Student: The target is a DUF4160 domain-containing protein: MPTVFRADGFRFFFYSNEGDPREPVHIHVMKGDGEAKFWLHPVSVARSSGFDARTQRRLAVLVAENASVIEKAWHDHFRD

The starting antibody Fv is: VH: QVQLQQSGPRLVRPSQTLSLTCAISGDSVTSRRIAWNWIRQSPSRGLEWLGYTFYVWVWLNDYAVSVKSRITVNPDTSRNQFTLQLNSVTPEDTALYYCARETDDGAFDYWGQGTLVTVSS VL: QSALTQPASVSGSPGQSITISCTGTSSDFAKYDSFSWYQQHPDKAPKVLLYYVNKRPSGVSSRFSGSKSGNTASLTISGLQAEDQADYHCSSSLESEPRVFGGGTKLTVL

Predicted structure:
Amino acid sequence: MPTVFRADGFRFFFYSNEGDPREPVHIHVMKGDGEAKFWLHPVSVARSSGFDARTQRRLAVLVAENASVIEKAWHDHFRD
Amino acid sequence: QVQLQQSGPRLVRPSQTLSLTCAISGDSVTSRRIAWNWIRQSPSRGLEWLGYTFYVWVWLNDYAVSVKSRITVNPDTSRNQFTLQLNSVTPEDTALYYCARETDDGAFDYWGQGTLVTVSS
Amino acid sequence: QSALTQPASVSGSPGQSITISCTGTSSDFAKYDSFSWYQQHPDKAPKVLLYYVNKRPSGVSSRFSGSKSGNTASLTISGLQAEDQADYHCSSSLESEPRVFGGGTKLTVL
Repeated sequence: MPTVFRADGFRFFFYSNEGDPREPVHIHVMKGDGEAKFWLHPVSVARSSGFDARTQRRLAVLVAENASVIEKAWHDHFRD
Repeated sequence: QVQLQQSGPRLVRPSQTLSLTCAISGDSVTSRRIAWNWIRQSPSRGLEWLGYTFYVWVWLNDYAVSVKSRITVNPDTSRNQFTLQLNSVTPEDTALYYCARETDDGAFDYWGQGTLVTVSS
Repeated sequence: QSALTQPASVSGSPGQSITISCTGTSSDFAKYDSFSWYQQHPDKAPKVLLYYVNKRPSGVSSRFSGSKSGNTASLTISGLQAEDQADYHCSSSLESEPRVFGGGTKLTVL
């Protein structure tokens, strides 16, 4: 589960086995008991547990602000 | 100093679409980390959040479950404004409608003047 | 059937401190510090007093303070003044609902 980056106490990462079958580019995020998955094209919540809706919007902003880093890391990791 | 100026009709017939506009001065509808909201107020339900739009290189929206099937909030970057469309209105949609700016911290720090909309035959 | 419950009214005399409560019906409200408070004078739009339970925007008097214990957020107004007579609304968020408001509390200054 490689970490792509950290922000505001959240860890943004990929699962090592994702991409078979290949999904669209996405990122996972966790903090404490909270976890979520975000699509990048467009940035949207795929699922969320343990985060209130205001935090989910904050996470969407962080994903959007780091989209180029996430996409580069995705392609490097999954050889896209 | 941010100002929000509302406009739109005050009377709408049942089954029609309620449309309201909120013009922004002193800020941009594309300001990052700012969400642009509609909130209504009635004696029976108090304040009720309806939905927002915000810009992070794409437009993202969220809507209250109670109106999600009938609502659209749209930005207009060329006029620096955003709109509410509420379809298929009933008398229960009679309320004082506000637009509001929401900061990254979740505070509604600037509000429009309010538009009292009556839904009646 | 609001998810946030406030008393319908409270009263106090000038110079006193008063507290307005806002209680969530779900234990999920205890997990988050997303409570905020708004003041609304008659025929005026609401004005934010507090966000994140106890954070005060620039320009809001230090007489307004907030706290939270479990599911209950509290707004405290110290040194009560005539101009504090208004409606007060609490707000918070849930996982599936970005924003909910309480029913509001009418404060009368006697």

Tutor: All structures and binding changes here are computed predictions, not laboratory measurements.

Student: The first trial is VL R99->N, numbering sequentially along each chain. This CDR-L3 arginine has no steady contact with the target. Should I expect the mutation to leave binding intact, or change it?

Tutor: Expect a change for the better. The asparagine hydrogen-bonds to target R54, which probably prefers a neutral, polar neighbour to another positive charge. The mutation joins the parent sequence, the best design so far.

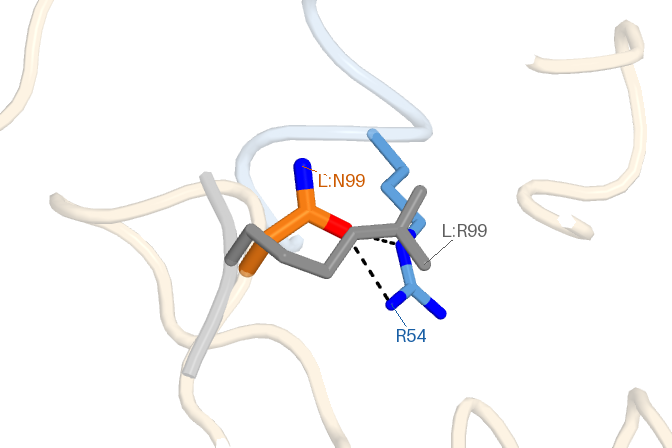
VL R99->N beside target R54, with the old side chain gray, the new one orange and the target blue. These views use one predicted model apiece and draw its polar contacts as dashes; the text follows the consensus of the predictions, so the two can differ.

Student: VL L94 in CDR-L3 makes a backbone-to-backbone hydrogen bond with target A53. Does L94->D make this a weaker binder?

Tutor: No, predicted binding is about unchanged. Aspartate keeps the bond, which needs no side-chain atoms, and VL Y32 gains one to the backbone of target G50. The parent sequence keeps leucine.

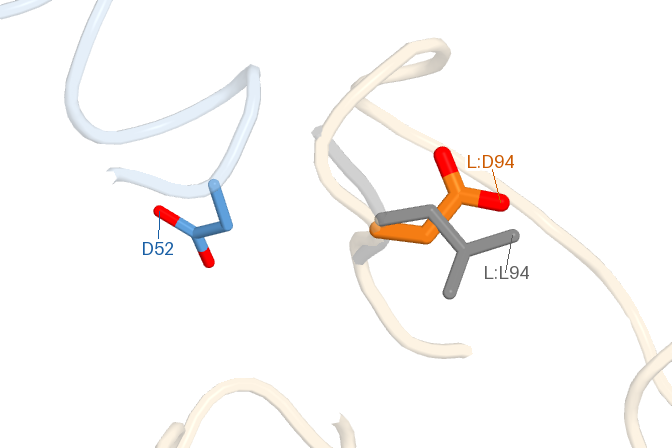
VL L94->D near target D52.

Student: VH V58 in CDR-H2 makes no lasting target contact. Evaluate the effect of V58->N on affinity.

Tutor: Predicted affinity increases. Asparagine rests against target P42 and hydrogen-bonds to the backbone of target V43, apparently turning an idle position into an anchor on that loop. It is carried forward.

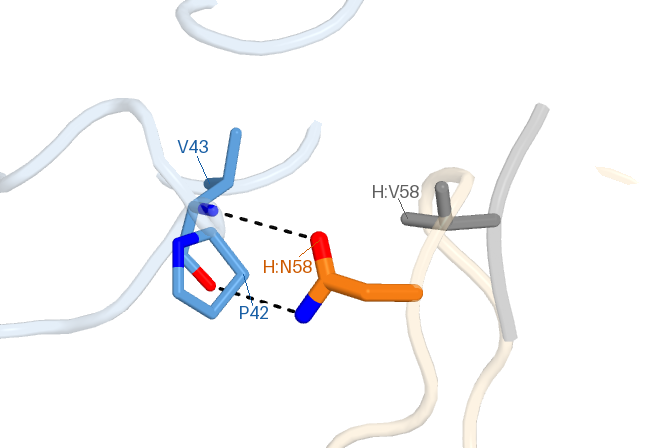
VH V58->N with target P42 and V43.

Student: VH W57 in CDR-H2 lies against target A64 and E65, while VL K31 in CDR-L1 has no steady partner. In the model, does VH W57->S + VL K31->R tighten or loosen the complex?

Tutor: It tightens the modelled complex, and both mutations enter the parent sequence. Serine only grazes target V43 and A64, arginine brushes target G50, and VL Y32 gains a hydrogen bond to the backbone of target F51. Removing the bulky ring may help the loops settle, but neither mutation can be credited alone.

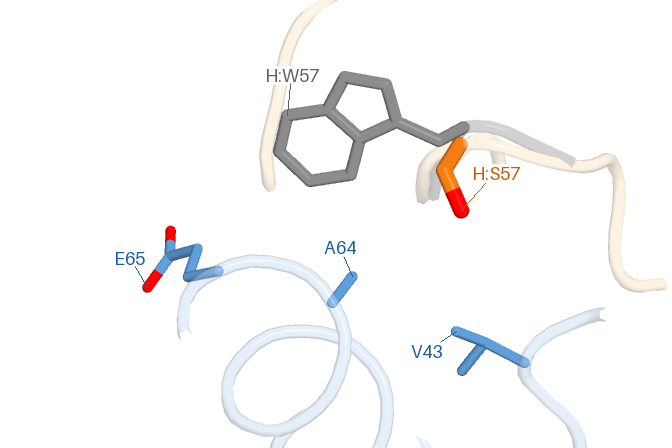
VH W57->S with target V43, A64 and E65.

Student: VL S34 in CDR-L1 hydrogen-bonds through its backbone to target R54. Does S34->M make the binder stickier?

Tutor: No, it is predicted to be about equally sticky. Methionine preserves that bond and leans on target D52, but a greasy side chain probably gains little against a carboxylate. Serine stays.

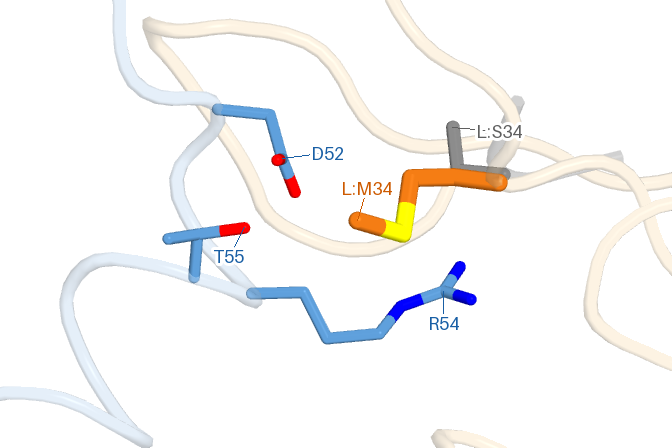
VL S34->M with target D52, R54 and T55.

Student: VL S93 in CDR-L3 sits against target D52 and R54, hydrogen-bonding to the former. Should I expect S93->D to leave binding intact, or change it?

Tutor: Expect it to stay intact. Aspartate forms a salt bridge with target R54 and bonds to its backbone, but brings a like charge close to target D52. The CDR-H3 backbone gains bonds to target R54, R57 and R58, while VH E102, VL P98 and VL N99 lose theirs to target R54. The gains and losses seem to cancel, and the parent sequence stands.

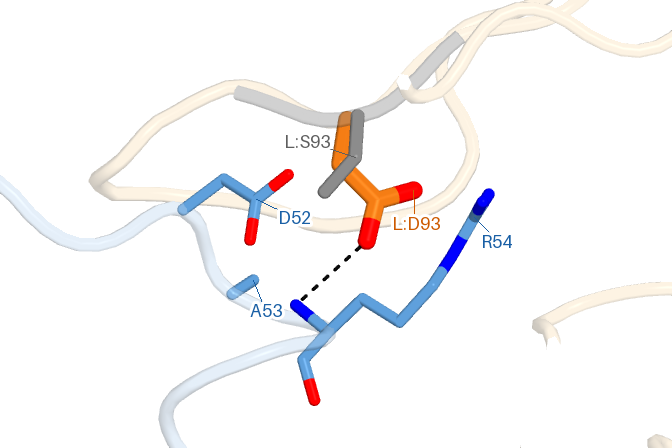
VL S93->D with target D52, A53 and R54.

Student: VH N58 touches target P42 and bonds to the backbone of target V43. Does N58->W make this a weaker binder?

Tutor: Yes, it is predicted to be weaker. Tryptophan lies against both residues but makes no hydrogen bond, and VH V56 loses contact with target V43. Bulk seems a poor substitute for that polar link, so asparagine stays.

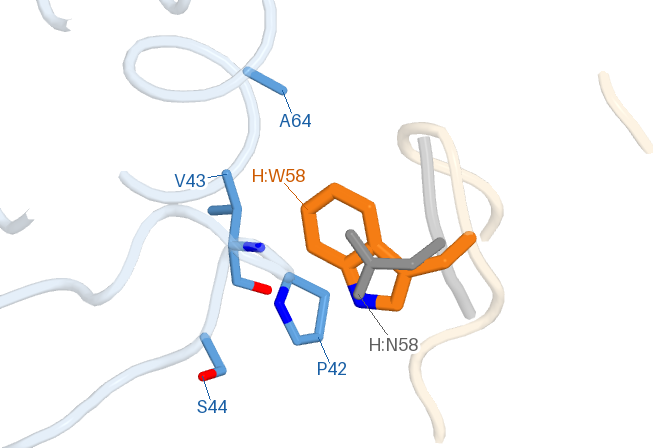
VH N58->W with target P42, V43, S44 and A64.

Student: VL R31 brushes target G50, and VL N99 hydrogen-bonds to target R54. Evaluate the effect of VL R31->Y + VL N99->F on affinity.

Tutor: Computed affinity decreases, and the pair is dropped. Tyrosine finds no steady partner, and phenylalanine touches target R54 without a hydrogen bond. Also gone are the VH E102 salt bridge to target R54, the VL Y32 bond to target G50 and the VH V56 contact with target V43. Poorer polar pairing around target R54 may be responsible, though either mutation could contribute.

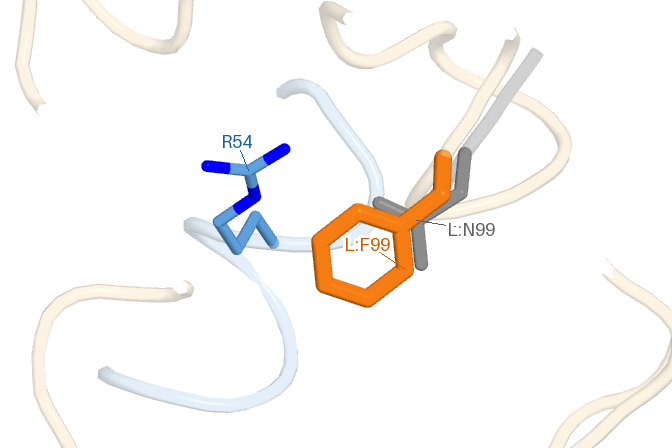
VL N99->F beside target R54.

Student: VH F54 in CDR-H2 rests on the target's helix at R57 and V61. In the model, does F54->E tighten or loosen the complex?

Tutor: It loosens the modelled complex greatly. Glutamate forms salt bridges with target R54 and R58 in an altered pose. VH L60 now meets target V61, but VH R33, V56 and N58 lose their packing against target V61, V43 and P42, respectively. The ring probably seats this whole region in a way that charge pairing cannot replace. Phenylalanine stays.

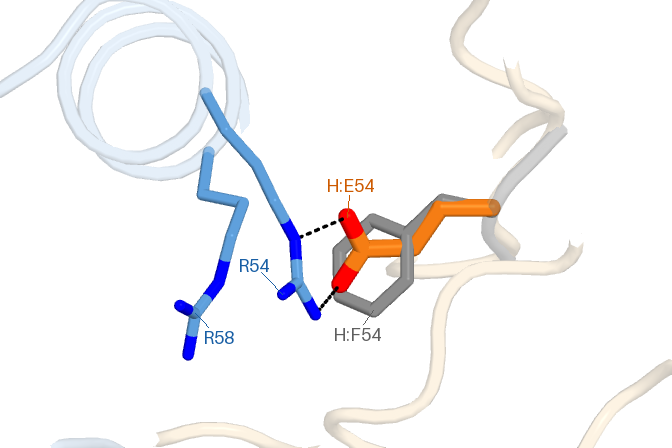
VH F54->E with target R54 and R58, the old binder laid onto the new pose.

Student: VL Y32 in CDR-L1 covers target G50, F51 and D52, hydrogen-bonding to the backbone of the first two. Does Y32->F make the binder stickier?

Tutor: No, about equally sticky in the prediction. Phenylalanine covers the same three residues without those bonds, and VL Y52 gains a hydrogen bond to target R58. The ring appears to matter more than its hydroxyl. The parent sequence keeps tyrosine.

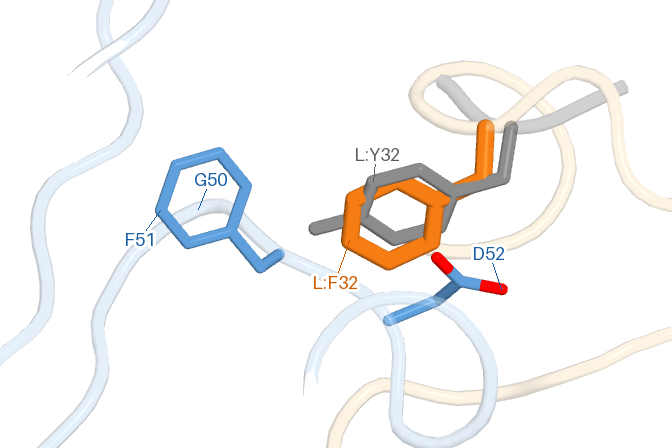
VL Y32->F with target G50, F51 and D52.

Student: VH N58 engages target P42 and V43, and VL S93 engages target D52 and R54. Should I expect VH N58->L + VL S93->H to leave binding intact, or change it?

Tutor: Expect a large change for the worse. No reliable binding arrangement emerges, so there are no new contacts to explain it. Leucine cannot make asparagine's hydrogen bond, and histidine may crowd the serine's space, but their effects cannot be separated. Neither is kept.

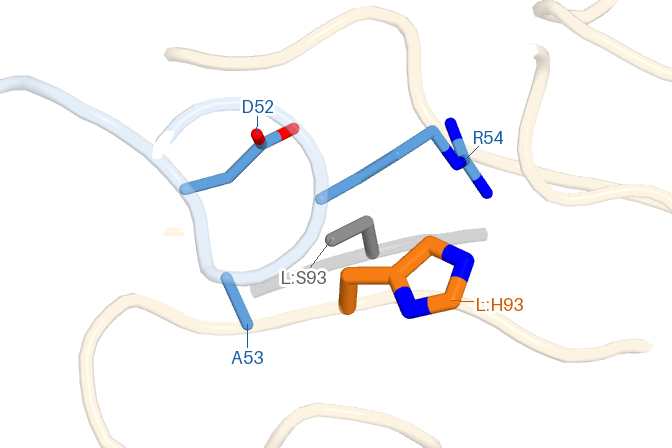
VL S93->H with target D52, A53 and R54.

Student: VH Y52 in CDR-H2 lies against target R57. Does Y52->S make this a weaker binder?

Tutor: No, predicted binding is essentially unchanged. Serine hardly reaches target R57, while VH V56 picks up target A60. This ring seems dispensable, perhaps because other binder residues also hold that arginine. With no gain, tyrosine stays.

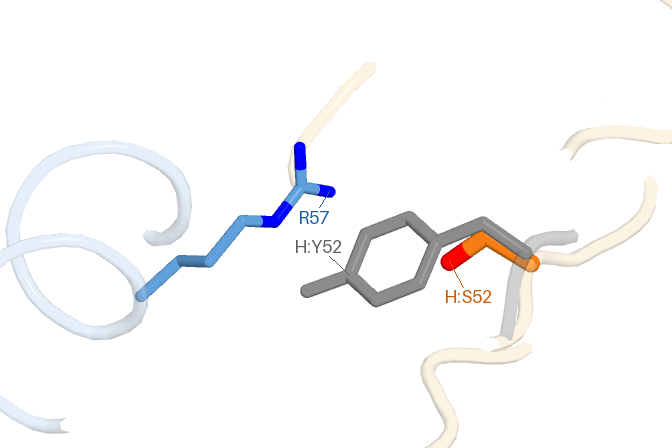
VH Y52->S beside target R57.

Student: Return to VH N58, against target P42 and bonded to the backbone of target V43. Evaluate the effect of N58->D on affinity.

Tutor: Predicted affinity decreases. Aspartate still touches target P42 but loses the hydrogen bond, and gains elsewhere, including a VL S34 bond to target D52, do not compensate. Aspartate has nearly asparagine's shape without its amide NH2, which suggests that this site needs a well-placed hydrogen-bond donor. The mutation is dropped.

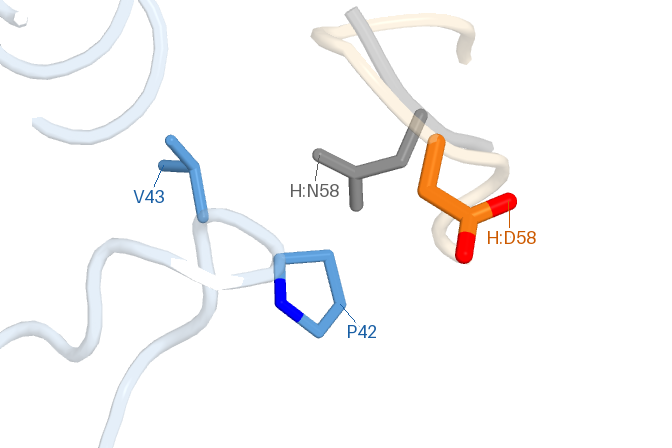
VH N58->D with target P42 and V43.

Student: VH V56 in CDR-H2 nestles among target V43, V61 and A64. In the model, does V56->A tighten or loosen the complex?

Tutor: Neither; the modelled complex is about as tight. Alanine retains only target V61, but VH F54 gains target A60, and VH E102 and T103 add contacts with target R57. Those adjustments may offset the smaller side chain. Valine stays.

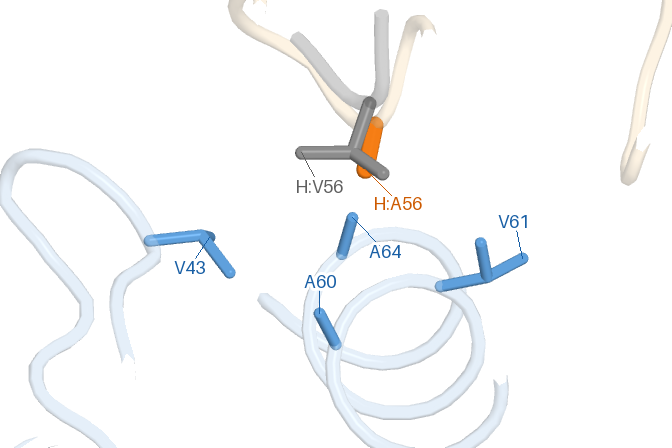
VH V56->A with target V43, A60, V61 and A64.

Student: VH D104 in CDR-H3 only skims target R58, and VL L94 has its backbone bond with target A53. Does VH D104->E + VL L94->D make the binder stickier?

Tutor: No, it is predicted to be about as sticky. Glutamate has no steady contact, and aspartate preserves the backbone bond. VL S93 gains a bond to the backbone of target A53, while VH V56 lets go of target V43. Neither replaced side chain seems to bear much load, and the parent sequence stands.

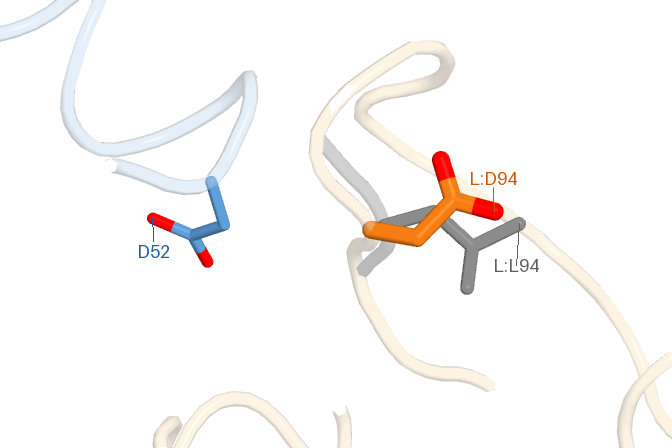
VL L94->D near target D52.

Student: VH Y52 rests on target R57, and VH G106 in CDR-H3 lightly touches target R54 and R57. Should I expect VH Y52->F + VH G106->L to leave binding intact, or change it?

Tutor: Expect a change for the worse. Phenylalanine still meets target R57 and VL S34 gains a bond to target D52, but leucine presses on target R54, which loses its salt bridge with VH E102. Since VH position 52 tolerates serine, crowding by leucine is the likelier cause, although no trial isolates it. Neither is kept.

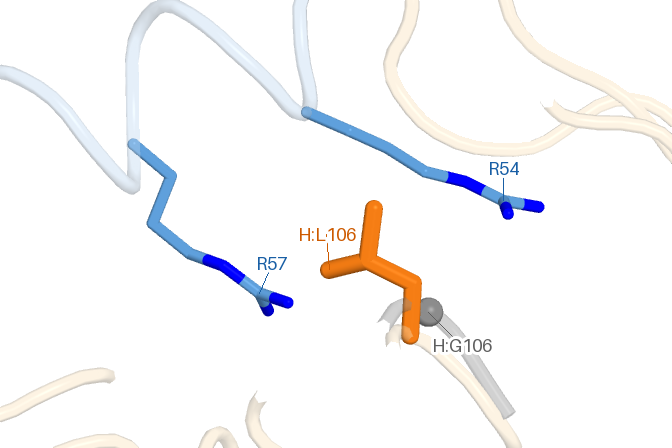
VH G106->L with target R54 and R57.

Student: VL P98 in CDR-L3 sits on target A53, and its backbone hydrogen-bonds to target R54. Does P98->W make this a weaker binder?

Tutor: Yes, weaker in the prediction. Tryptophan touches target A53, R54 and R57, but the backbone bond disappears and VL S93 no longer packs against target D52. Compact, rigid proline probably holds the loop in a useful shape, and it stays.

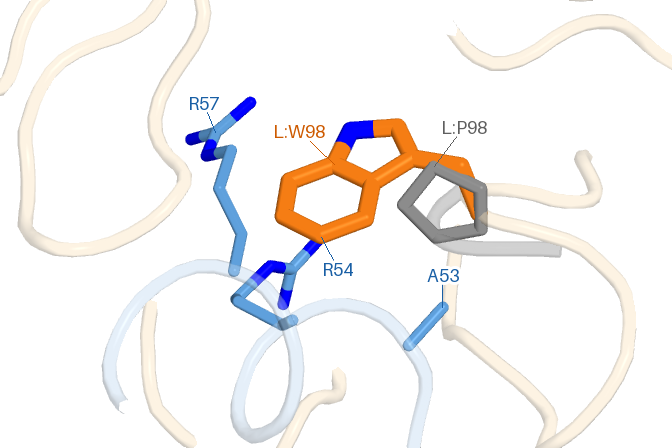
VL P98->W with target A53, R54 and R57.

Student: Which variant ranks best overall?

Tutor: The one carrying VH W57->S + VH V58->N + VL K31->R + VL R99->N, which is predicted to bind far better than the start, with a confidently modelled interface.

Its sequence is: VH: QVQLQQSGPRLVRPSQTLSLTCAISGDSVTSRRIAWNWIRQSPSRGLEWLGYTFYVSNWLNDYAVSVKSRITVNPDTSRNQFTLQLNSVTPEDTALYYCARETDDGAFDYWGQGTLVTVSS VL: QSALTQPASVSGSPGQSITISCTGTSSDFARYDSFSWYQQHPDKAPKVLLYYVNKRPSGVSSRFSGSKSGNTASLTISGLQAEDQADYHCSSSLESEPNVFGGGTKLTVL

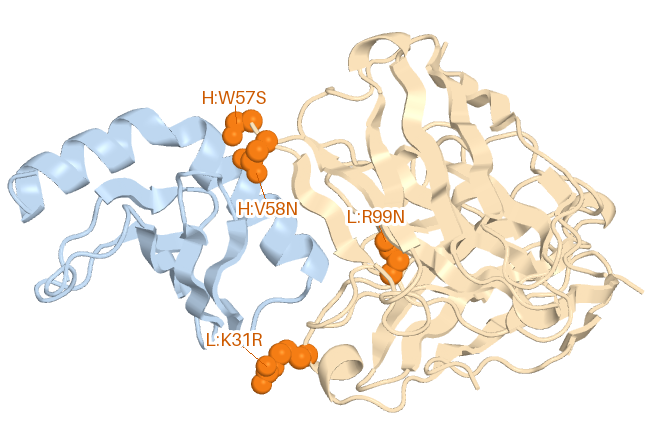
The whole final complex, with the target pale blue, the binder pale orange and side chains that differ from the start as orange spheres.

Student: What does this target want from a binder?

Tutor: The predictions favor an aromatic ring at VH 54 against target R57 and V61, and a compact hydrogen-bond donor, asparagine, at VH 58 for the backbone of target V43. Around target R54 they favor polar partners with room to reach it: glutamate at VH 102, asparagine at VL 99 and the backbone of proline at VL 98, probably helped by small residues at VH 106 and VL 93. A ring at VL 32 covers target G50 to D52, with or without a hydroxyl, and VH S57 with VL R31 is favored as a pair.

VH 52, 56 and 104 and VL 34 and 94 tolerate the substitutions tried without predicted gain. The predictions argue against trading the VH 54 ring for a negative charge, giving up the hydrogen bond at VH 58, or crowding target R54 with bulky hydrophobic side chains.